The starting design is a nanobody of 124 residues, modelled against a nucleotidyltransferase. Each binding result here comes from computation, as does each structure, and none has been measured.

Target sequence: MKLSKEDIQKIKTVLELSPVDKAYIFGSYARGDADMDSDIDILLELDYSQHIGLAFVKIKNDLEDILKKPVDLLTEKSISKHISSFIKSDKKLIYER

Starting nanobody: DVQLVESGGGLVQPGGSLRLSCAYSGSIFGIRFMDWYRQAPGKERELVAGILLRPHRRADSTNYADSVKGRFTISRDSAKNTVYLQMNSLKPEDTAVYYCNALKQIYGYVYEYWGQGTQVTVSS

Here is the predicted structure of the unmutated complex.
């Protein structure tokens, strides 16, 4: 199971109102092997020149509301020092500001 | 506000096994990565194995350096707040100080914590 073009557009709509420079999907939805119980795994490059705090929480809630599925948000900062081959090989760019 | 305590290091012969433990405590909500690094004398610290902690009882995701694949296994016991590194078929080149590392993500901000390290020596 993959994200539809409609789902990707919903994600873009939420993110363009947010302090996000880039977003990627990774994990089962990026590989195309997601099932009905899979979370949507999203990796964000945040614009830390803006106030993030509550904006990050709002992004997660808005994405879950519009996609009707659980969303797992990671930041690029959390993986930039720690090479994870499954994230690097799987990730697909879906949004760039 | 996160404490990491490594244990299980020691001296072993080539081909031997060790199991390292990293107990994490304190303000542990939001930890997303638990990793093992190692540093041999005169070398840079390098990632050995990592585990991405998944929310909602999903299976954790693991990753390994090529030099240890098939020999080392990282695992987590969430009930004990402990991450393990099972090291089998040890070689002299595995000799290093092994460090536990945690990355916590809260509200889009990332915090990094290190343990003190535990020595592993593989010698004939």
């Amino acid at each position: 199971m993959k994200l539809s073009k409609e789902d990707i557009q919903k994600i873009k709509t939420v993110l363009e109102l947010s302090p996000v420079d880039k977003a990627y999907i990774f994990g089962s939805y990026a590989r195309g092997d997601a099932d009905m119980d899979s979370d949507i795994d999203i990796l964000l490059e945040l614009d830390y020149s803006q106030h993030i705090g509550l904006a990050f929480v709002k992004i997660k809630n808005d994405l879950e509301d519009i996609l009707k599925k659980p969303v797992d948000l990671l930041t690029e900062k959390s993986i930039s020092k720690h090479i994870s081959s499954f994230i690097k090989s799987d990730k697909k760019l879906i949004y760039e500001r | 506000d996160v404490q990491l305590v490594e244990s299980g290091g020691g001296l072993v012969q080539p081909g031997g096994s060790l199991r390292l433990s990293c107990a994490y405590s304190g303000s542990i909500f939001g930890i997303r990565f638990m990793d093992w690094y190692r540093q041999a004398p005169g070398k840079e610290r390098e990632l050995v194995a990592g585990i991405l902690l998944r929310p909602h009882r999903r299976a954790d995701s693991t990753n390994y350096a090529d030099s240890v694949k098939g020999r080392f296994t990282i695992s987590r016991d969430s009930a004990k707040n402990t991450v393990y590194l099972q090291m089998n078929s040890l070689k002299p080149e595995d000799t290093a100080v092994y460090y536990c590392n945690a990355l916590k993500q809260i509200y889009g901000y990332v915090y990094e914590y290190w343990g003190q390290g535990t020595q592993v020596t593989v010698s004939s």

Residues are numbered sequentially along each chain, without an antibody numbering scheme. The binder's CDR3 loop lies along the target's Y48, I52, G53 and V57 and across its L73 to S78 stretch. CDR1 rests on the target's L74, S78, I79 and H82, while arginines from CDR1 and CDR2 pair with the target's acidic D39, D41 and D72. Each mutant is made from the running best, initially this design, and compared with it. Mutations always name binder residues.

What does R54W do in CDR2? Predicted binding is essentially unchanged. The arginine forms salt bridges with the target's D41 and D72, whereas tryptophan lies against the target's F26 and D41, and the binder's R58 stops packing against target D39. New aromatic contact may offset the lost charge pairing. The running best keeps its arginine.

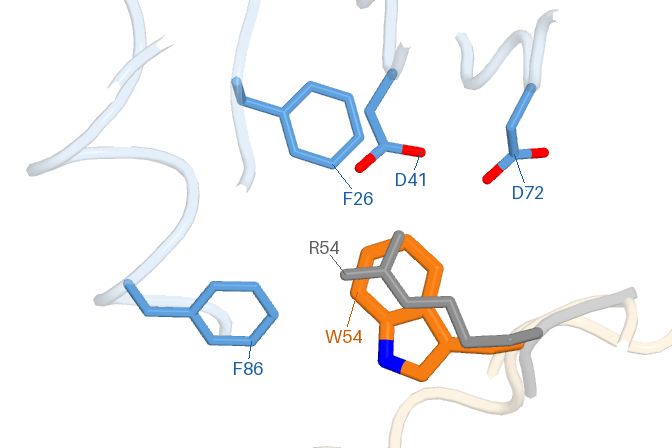
R54W near target F26, D41 and D72, with the old side chain gray, the new one orange and target residues blue. The close-ups each come from a single predicted structure, whose polar contacts are dashed; only those that persist from model to model count as bonds in the text.

How does F33R in CDR1 fare alongside L103I in CDR3? Predicted affinity falls sharply. The original phenylalanine covers the target's S78 and I79, and the leucine meets its H82, but the mutant cannot be placed reliably. A charge on a largely nonpolar patch could be costly, though the two effects cannot be separated.

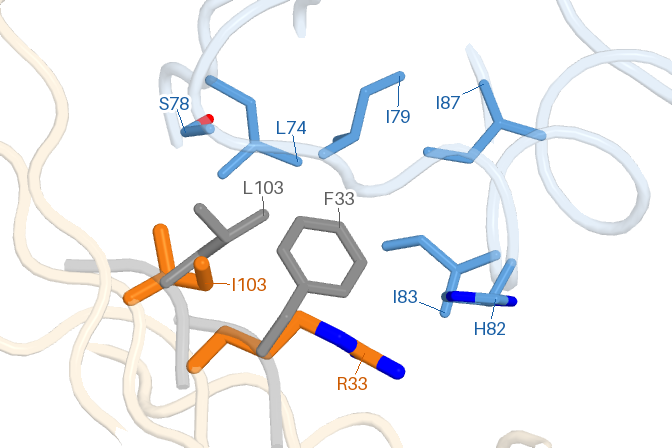
F33R and L103I with target S78, I79 and H82.

What happens with D35A in CDR1 and G108S in CDR3? This mutant is expected to be a much weaker binder, and its position on the target is uncertain. Alanine cannot make the aspartate's hydrogen bond to target H82. Serine adds a side chain where the glycine's backbone bonds to target Y48. Either change could be responsible.

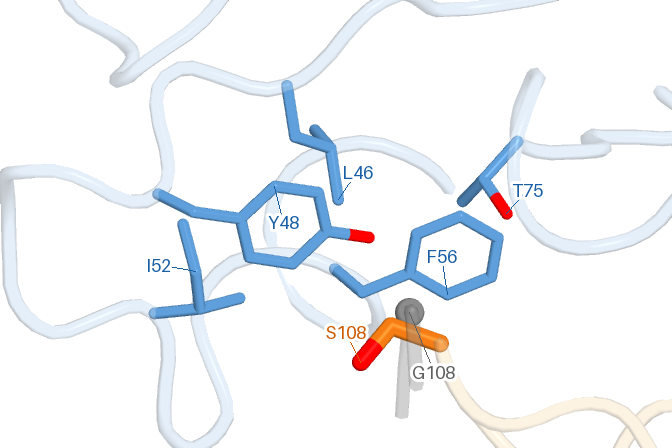
G108S with target Y48, I52 and F56.

What about L52V in CDR2 with Y107W in CDR3? Predicted binding is greatly reduced, and no dependable binding mode emerges. Valine has less reach than the leucine that touches the target's L74 and F86, while tryptophan is bulkier than the tyrosine on its G53 and V57. A gap at one site or crowding at the other is plausible.

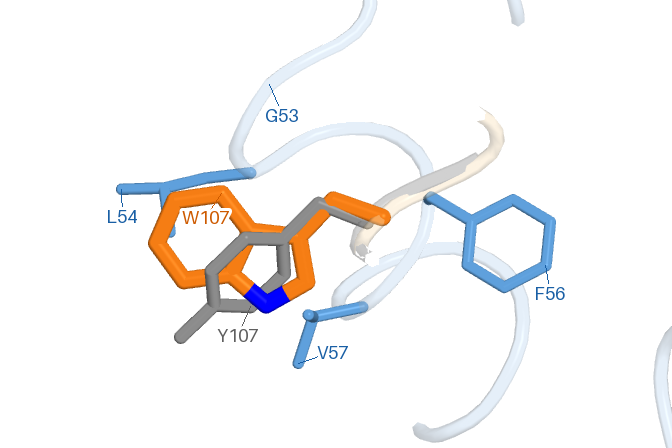
Y107W with target G53, F56 and V57.

Where does Y109L, alone in CDR3, leave the design? It is inferior by the score. Tyrosine nestles against the target's Y48 and I52, but leucine only grazes Y48. Although the binder's framework N63 gains contact with target F86, the result suggests that hydrophobicity alone cannot replace the broad ring.

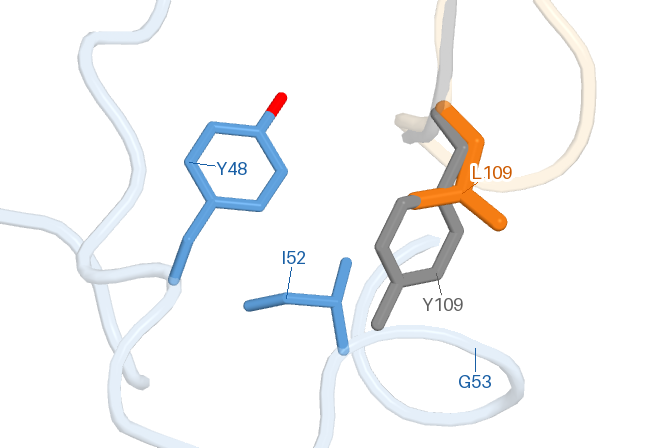
Y109L with target Y48 and I52.

What follows from combining F33L in CDR1 with Y109R in CDR3? Predicted affinity drops steeply, leaving no trustworthy model of the complex. Both mutations remove an aromatic ring, one from the target's S78 and I79, the other from its Y48 and I52. Losing both flat surfaces may be too much.

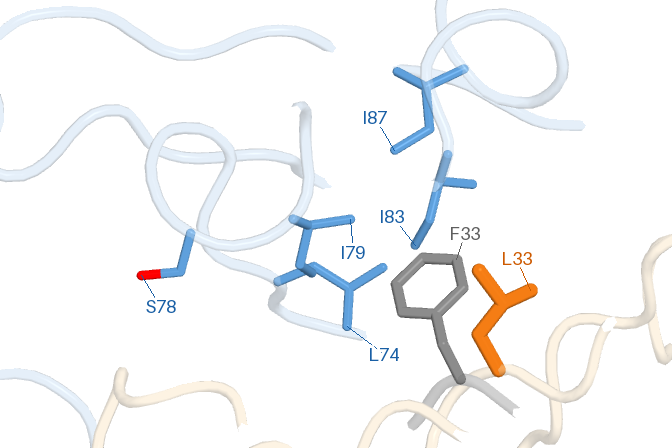
F33L with target L74, S78 and I79.

How do Q105K and Y109G play out within CDR3? Predicted binding is far weaker, and the mutant's placement is unresolved. The glutamine hydrogen-bonds to the backbone of target L73 and T75, and to the T75 side chain. Its amide can both donate and accept, whereas lysine's amine only donates. Glycine also removes the ring from target Y48 and I52, so neither mutation can be singled out.

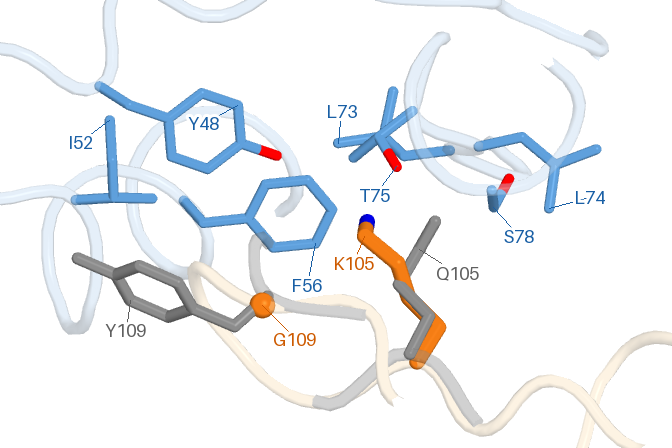
Q105K and Y109G, laid onto the earlier design's pose, with target Y48, I52, L73 and T75.

What is the effect of L103F in CDR3? Predicted affinity holds about level. Leucine rests on target H82, while phenylalanine merely brushes target S78. The binder's F33, L47 and H56 pick up contacts with the target's I83, H82 and D39, respectively, but its D35 loses the hydrogen bond to H82 and its E112 the salt bridge to target K81. These shifts seem to cancel, and the starting design remains the running best.

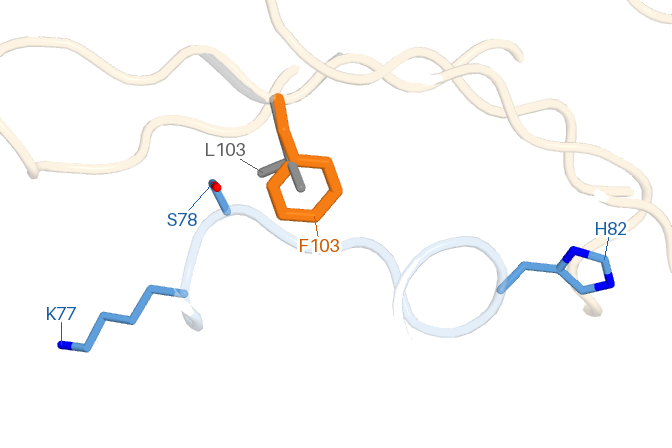
L103F with target S78 and H82.

What comes of N101L and L103T, both in CDR3? Predicted binding is improved. Position 103 trades leucine's contact with target H82 for threonine's with target S78. At 101, asparagine only skims H82, and leucine finds no lasting partner. A smaller, polar side chain may suit the surface around S78, but these contacts do not settle which mutation helps. Both enter the running best.

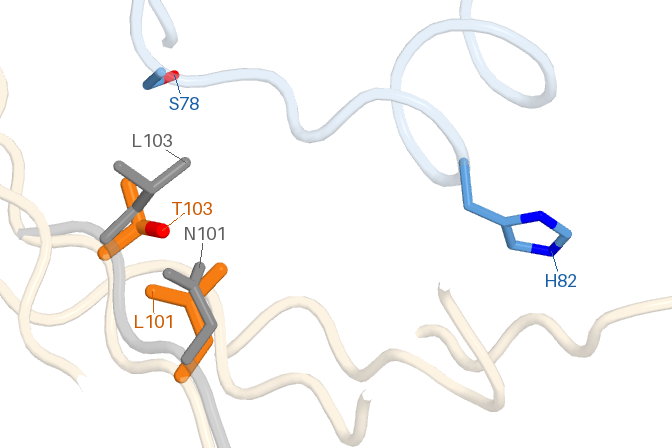
L103T and N101L with target S78 and H82.

On this background, what do F33L in CDR1 and Y109S in CDR3 bring? Predicted affinity falls. Leucine keeps the phenylalanine's contact with target I79 but exchanges S78 for I83. Serine lets go of the target's Y48 and I52, and the binder's nearby Y107 leaves target G53. The loss at 109 echoes Y109L, though F33L may contribute.

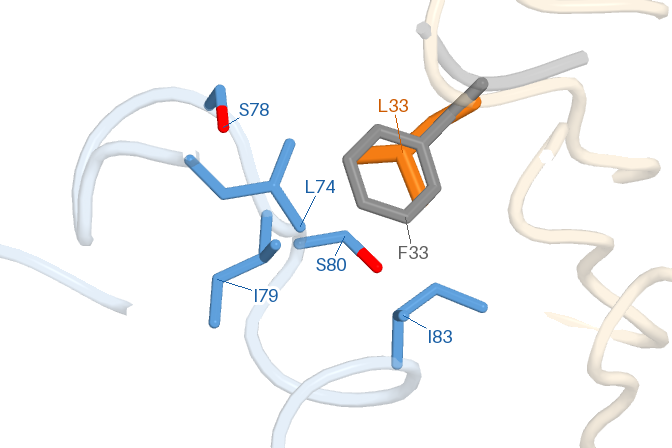
F33L with target S78, I79 and I83.

How does the design respond to F33Y in CDR1 with H56P in CDR2? Predicted binding is much weaker, with no convincing fit to the target. Tyrosine adds a hydroxyl to the ring lying on target S78 and I79. The histidine has no stable target contact, but proline restricts the backbone and could reshape the loop. The cause remains open.

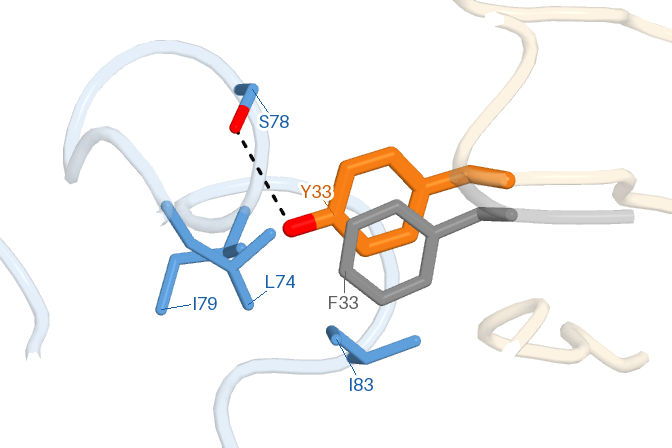
F33Y with target L74, S78 and I79.

What if CDR3 takes Q105Y and Y107F? The mutant is far inferior by the score and cannot be positioned with confidence. By now the glutamine hydrogen-bonds to target S78 as well as L73 and T75, a network that a rigid tyrosine is unlikely to reproduce. Phenylalanine keeps a ring for target G53 and V57 and drops only the hydroxyl, but its own effect is unknown.

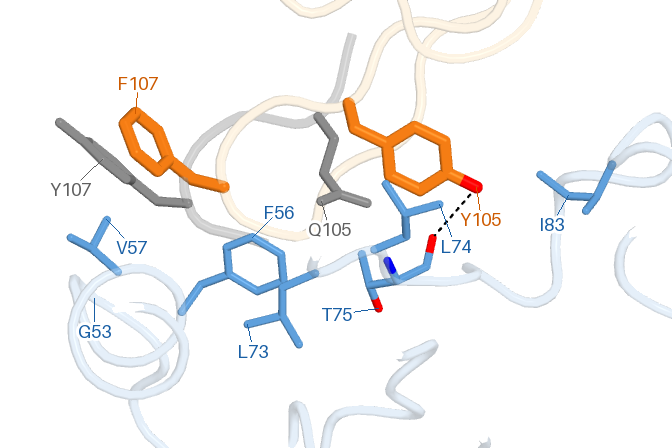
Q105Y and Y107F with target G53, V57, L73 and T75.

What results from D35F in CDR1 and L52A in CDR2? Predicted affinity falls a long way, and the model offers no reliable arrangement. The aspartate has no persistent target contact in the running best, so phenylalanine's bulk may matter more than any lost bond. Alanine, meanwhile, removes most of the side chain that meets target L74.

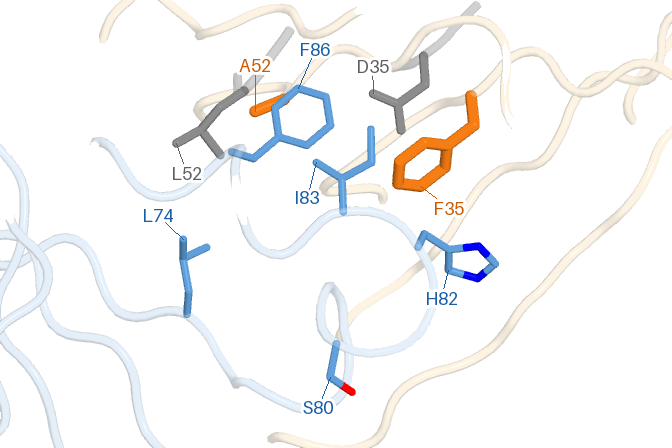
D35F and L52A with target L74, H82 and F86.

And how does D35H in CDR1 do with Y109V in CDR3? Predicted binding is strongly reduced. Unlike the aspartate, histidine reaches the target's I83 and F86, and the binder's F33 also gains F86. Valine, however, abandons target Y48 and I52, and the binder's Y107 again leaves target G53. New contacts evidently do not guarantee a gain, and either mutation may carry part of the cost.

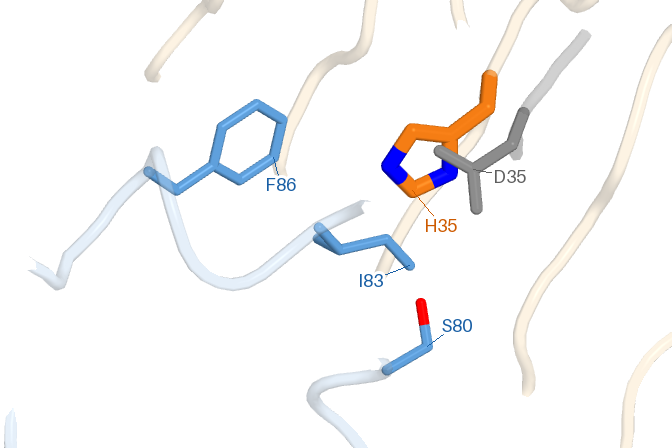
D35H with target I83 and F86.

What changes with R57K in CDR2 and V110K in CDR3? This mutant is expected to be a weaker binder. Neither side chain at 57 holds on to the target. Lysine at 110 retains valine's packing on target K77 and S78 and adds a hydrogen bond to the K77 backbone. The contacts do not explain the decline, though a positive charge beside K77 might be unfavorable.

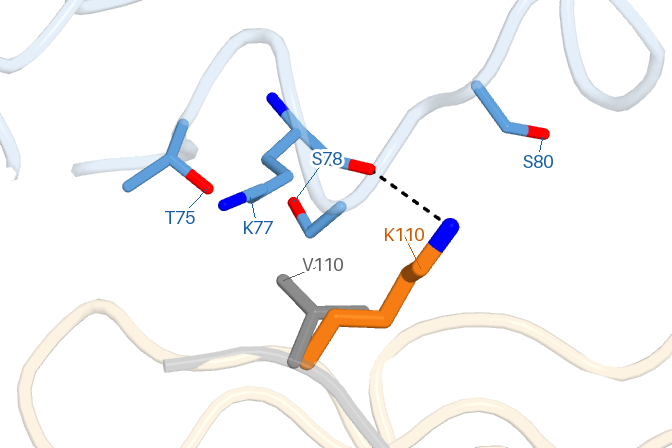
V110K with target K77 and S78.

What does L52F do on its own in CDR2? Predicted affinity rises. In the running best, leucine touches only target L74, whereas phenylalanine spans the target's F26, L74, F86 and I87. The binder's H56 also gains a hydrogen bond to target D39, and its framework W114 meets target K81. The larger ring probably fills this hydrophobic patch better, and L52F is carried forward.

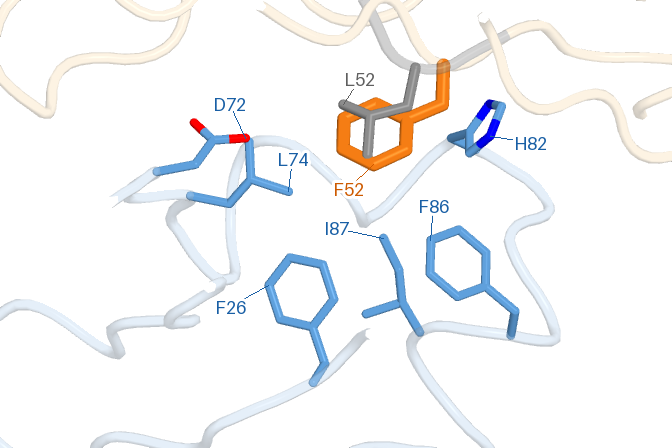
L52F with target F26, L74, F86 and I87.

How does G108S fare as the only mutation, in CDR3? Predicted binding is far weaker. The backbone hydrogen bond to target Y48 disappears, and serine sits against target F56 instead. Farther away, the binder's F33 shifts from target H82 to I83, its Y37 loses a bond to the target's K81 backbone, and its L47 leaves I83. The loop likely depends on glycine's compactness or backbone freedom, which could also account for the D35A and G108S result.

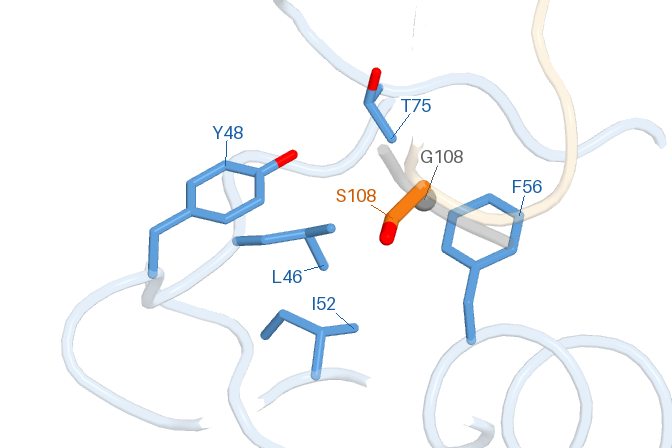
G108S with target Y48 and F56.

What happens when CDR2 takes P55Q and H56R? Predicted binding is stronger. Proline's packing on target D72 gives way to glutamine's glancing contact with target D39 and D72. Arginine replaces histidine's hydrogen bond to D39 with a salt bridge and reaches target P70. Charge pairing is a plausible reason, though removing proline may also relax the loop. Both mutations are kept.

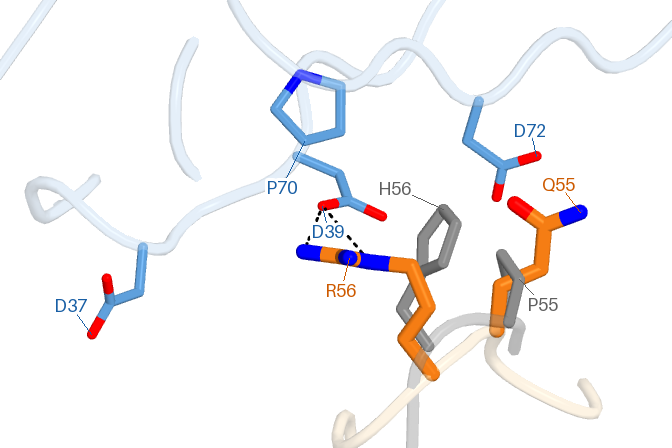
H56R and P55Q with target D39, P70 and D72.

This mutant is the best design overall. It carries L52F, P55Q, H56R, N101L and L103T, has a confidently modelled interface, and is expected to be a much stronger binder than the starting nanobody.

Final sequence: DVQLVESGGGLVQPGGSLRLSCAYSGSIFGIRFMDWYRQAPGKERELVAGIFLRQRRRADSTNYADSVKGRFTISRDSAKNTVYLQMNSLKPEDTAVYYCLATKQIYGYVYEYWGQGTQVTVSS

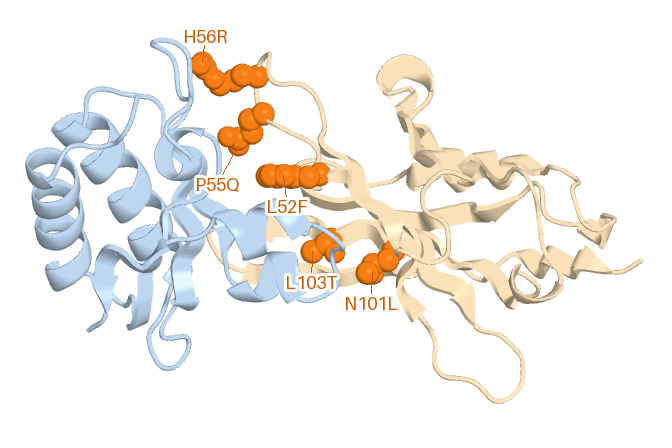
The whole final complex, with the target pale blue, the binder pale orange and side chains that differ from the start as orange spheres.

For this target, the predictions favor phenylalanine at binder position 52, against the target's L74, F86 and I87, and glycine at 108 followed by tyrosine at 109, against its Y48 and I52. Single mutations support each of these choices. The target's acidic D72, D41 and D39 pair with binder arginines at 32, 54 and 56, although tryptophan is tolerated at 54.

Evidence from paired mutations is less direct. It favors keeping the binder's F33 over target S78 and I79, Q105 bonded to the target's L73 and T75, Y107 on its G53 and V57, and D35 near its H82. Binder L101 with T103, and Q55 with R56, are favored as pairs. The predictions argue against serine at binder position 108 and against losing the ring at 109, and more tentatively against shrinking position 52, enlarging position 35 or placing a positive charge at 110.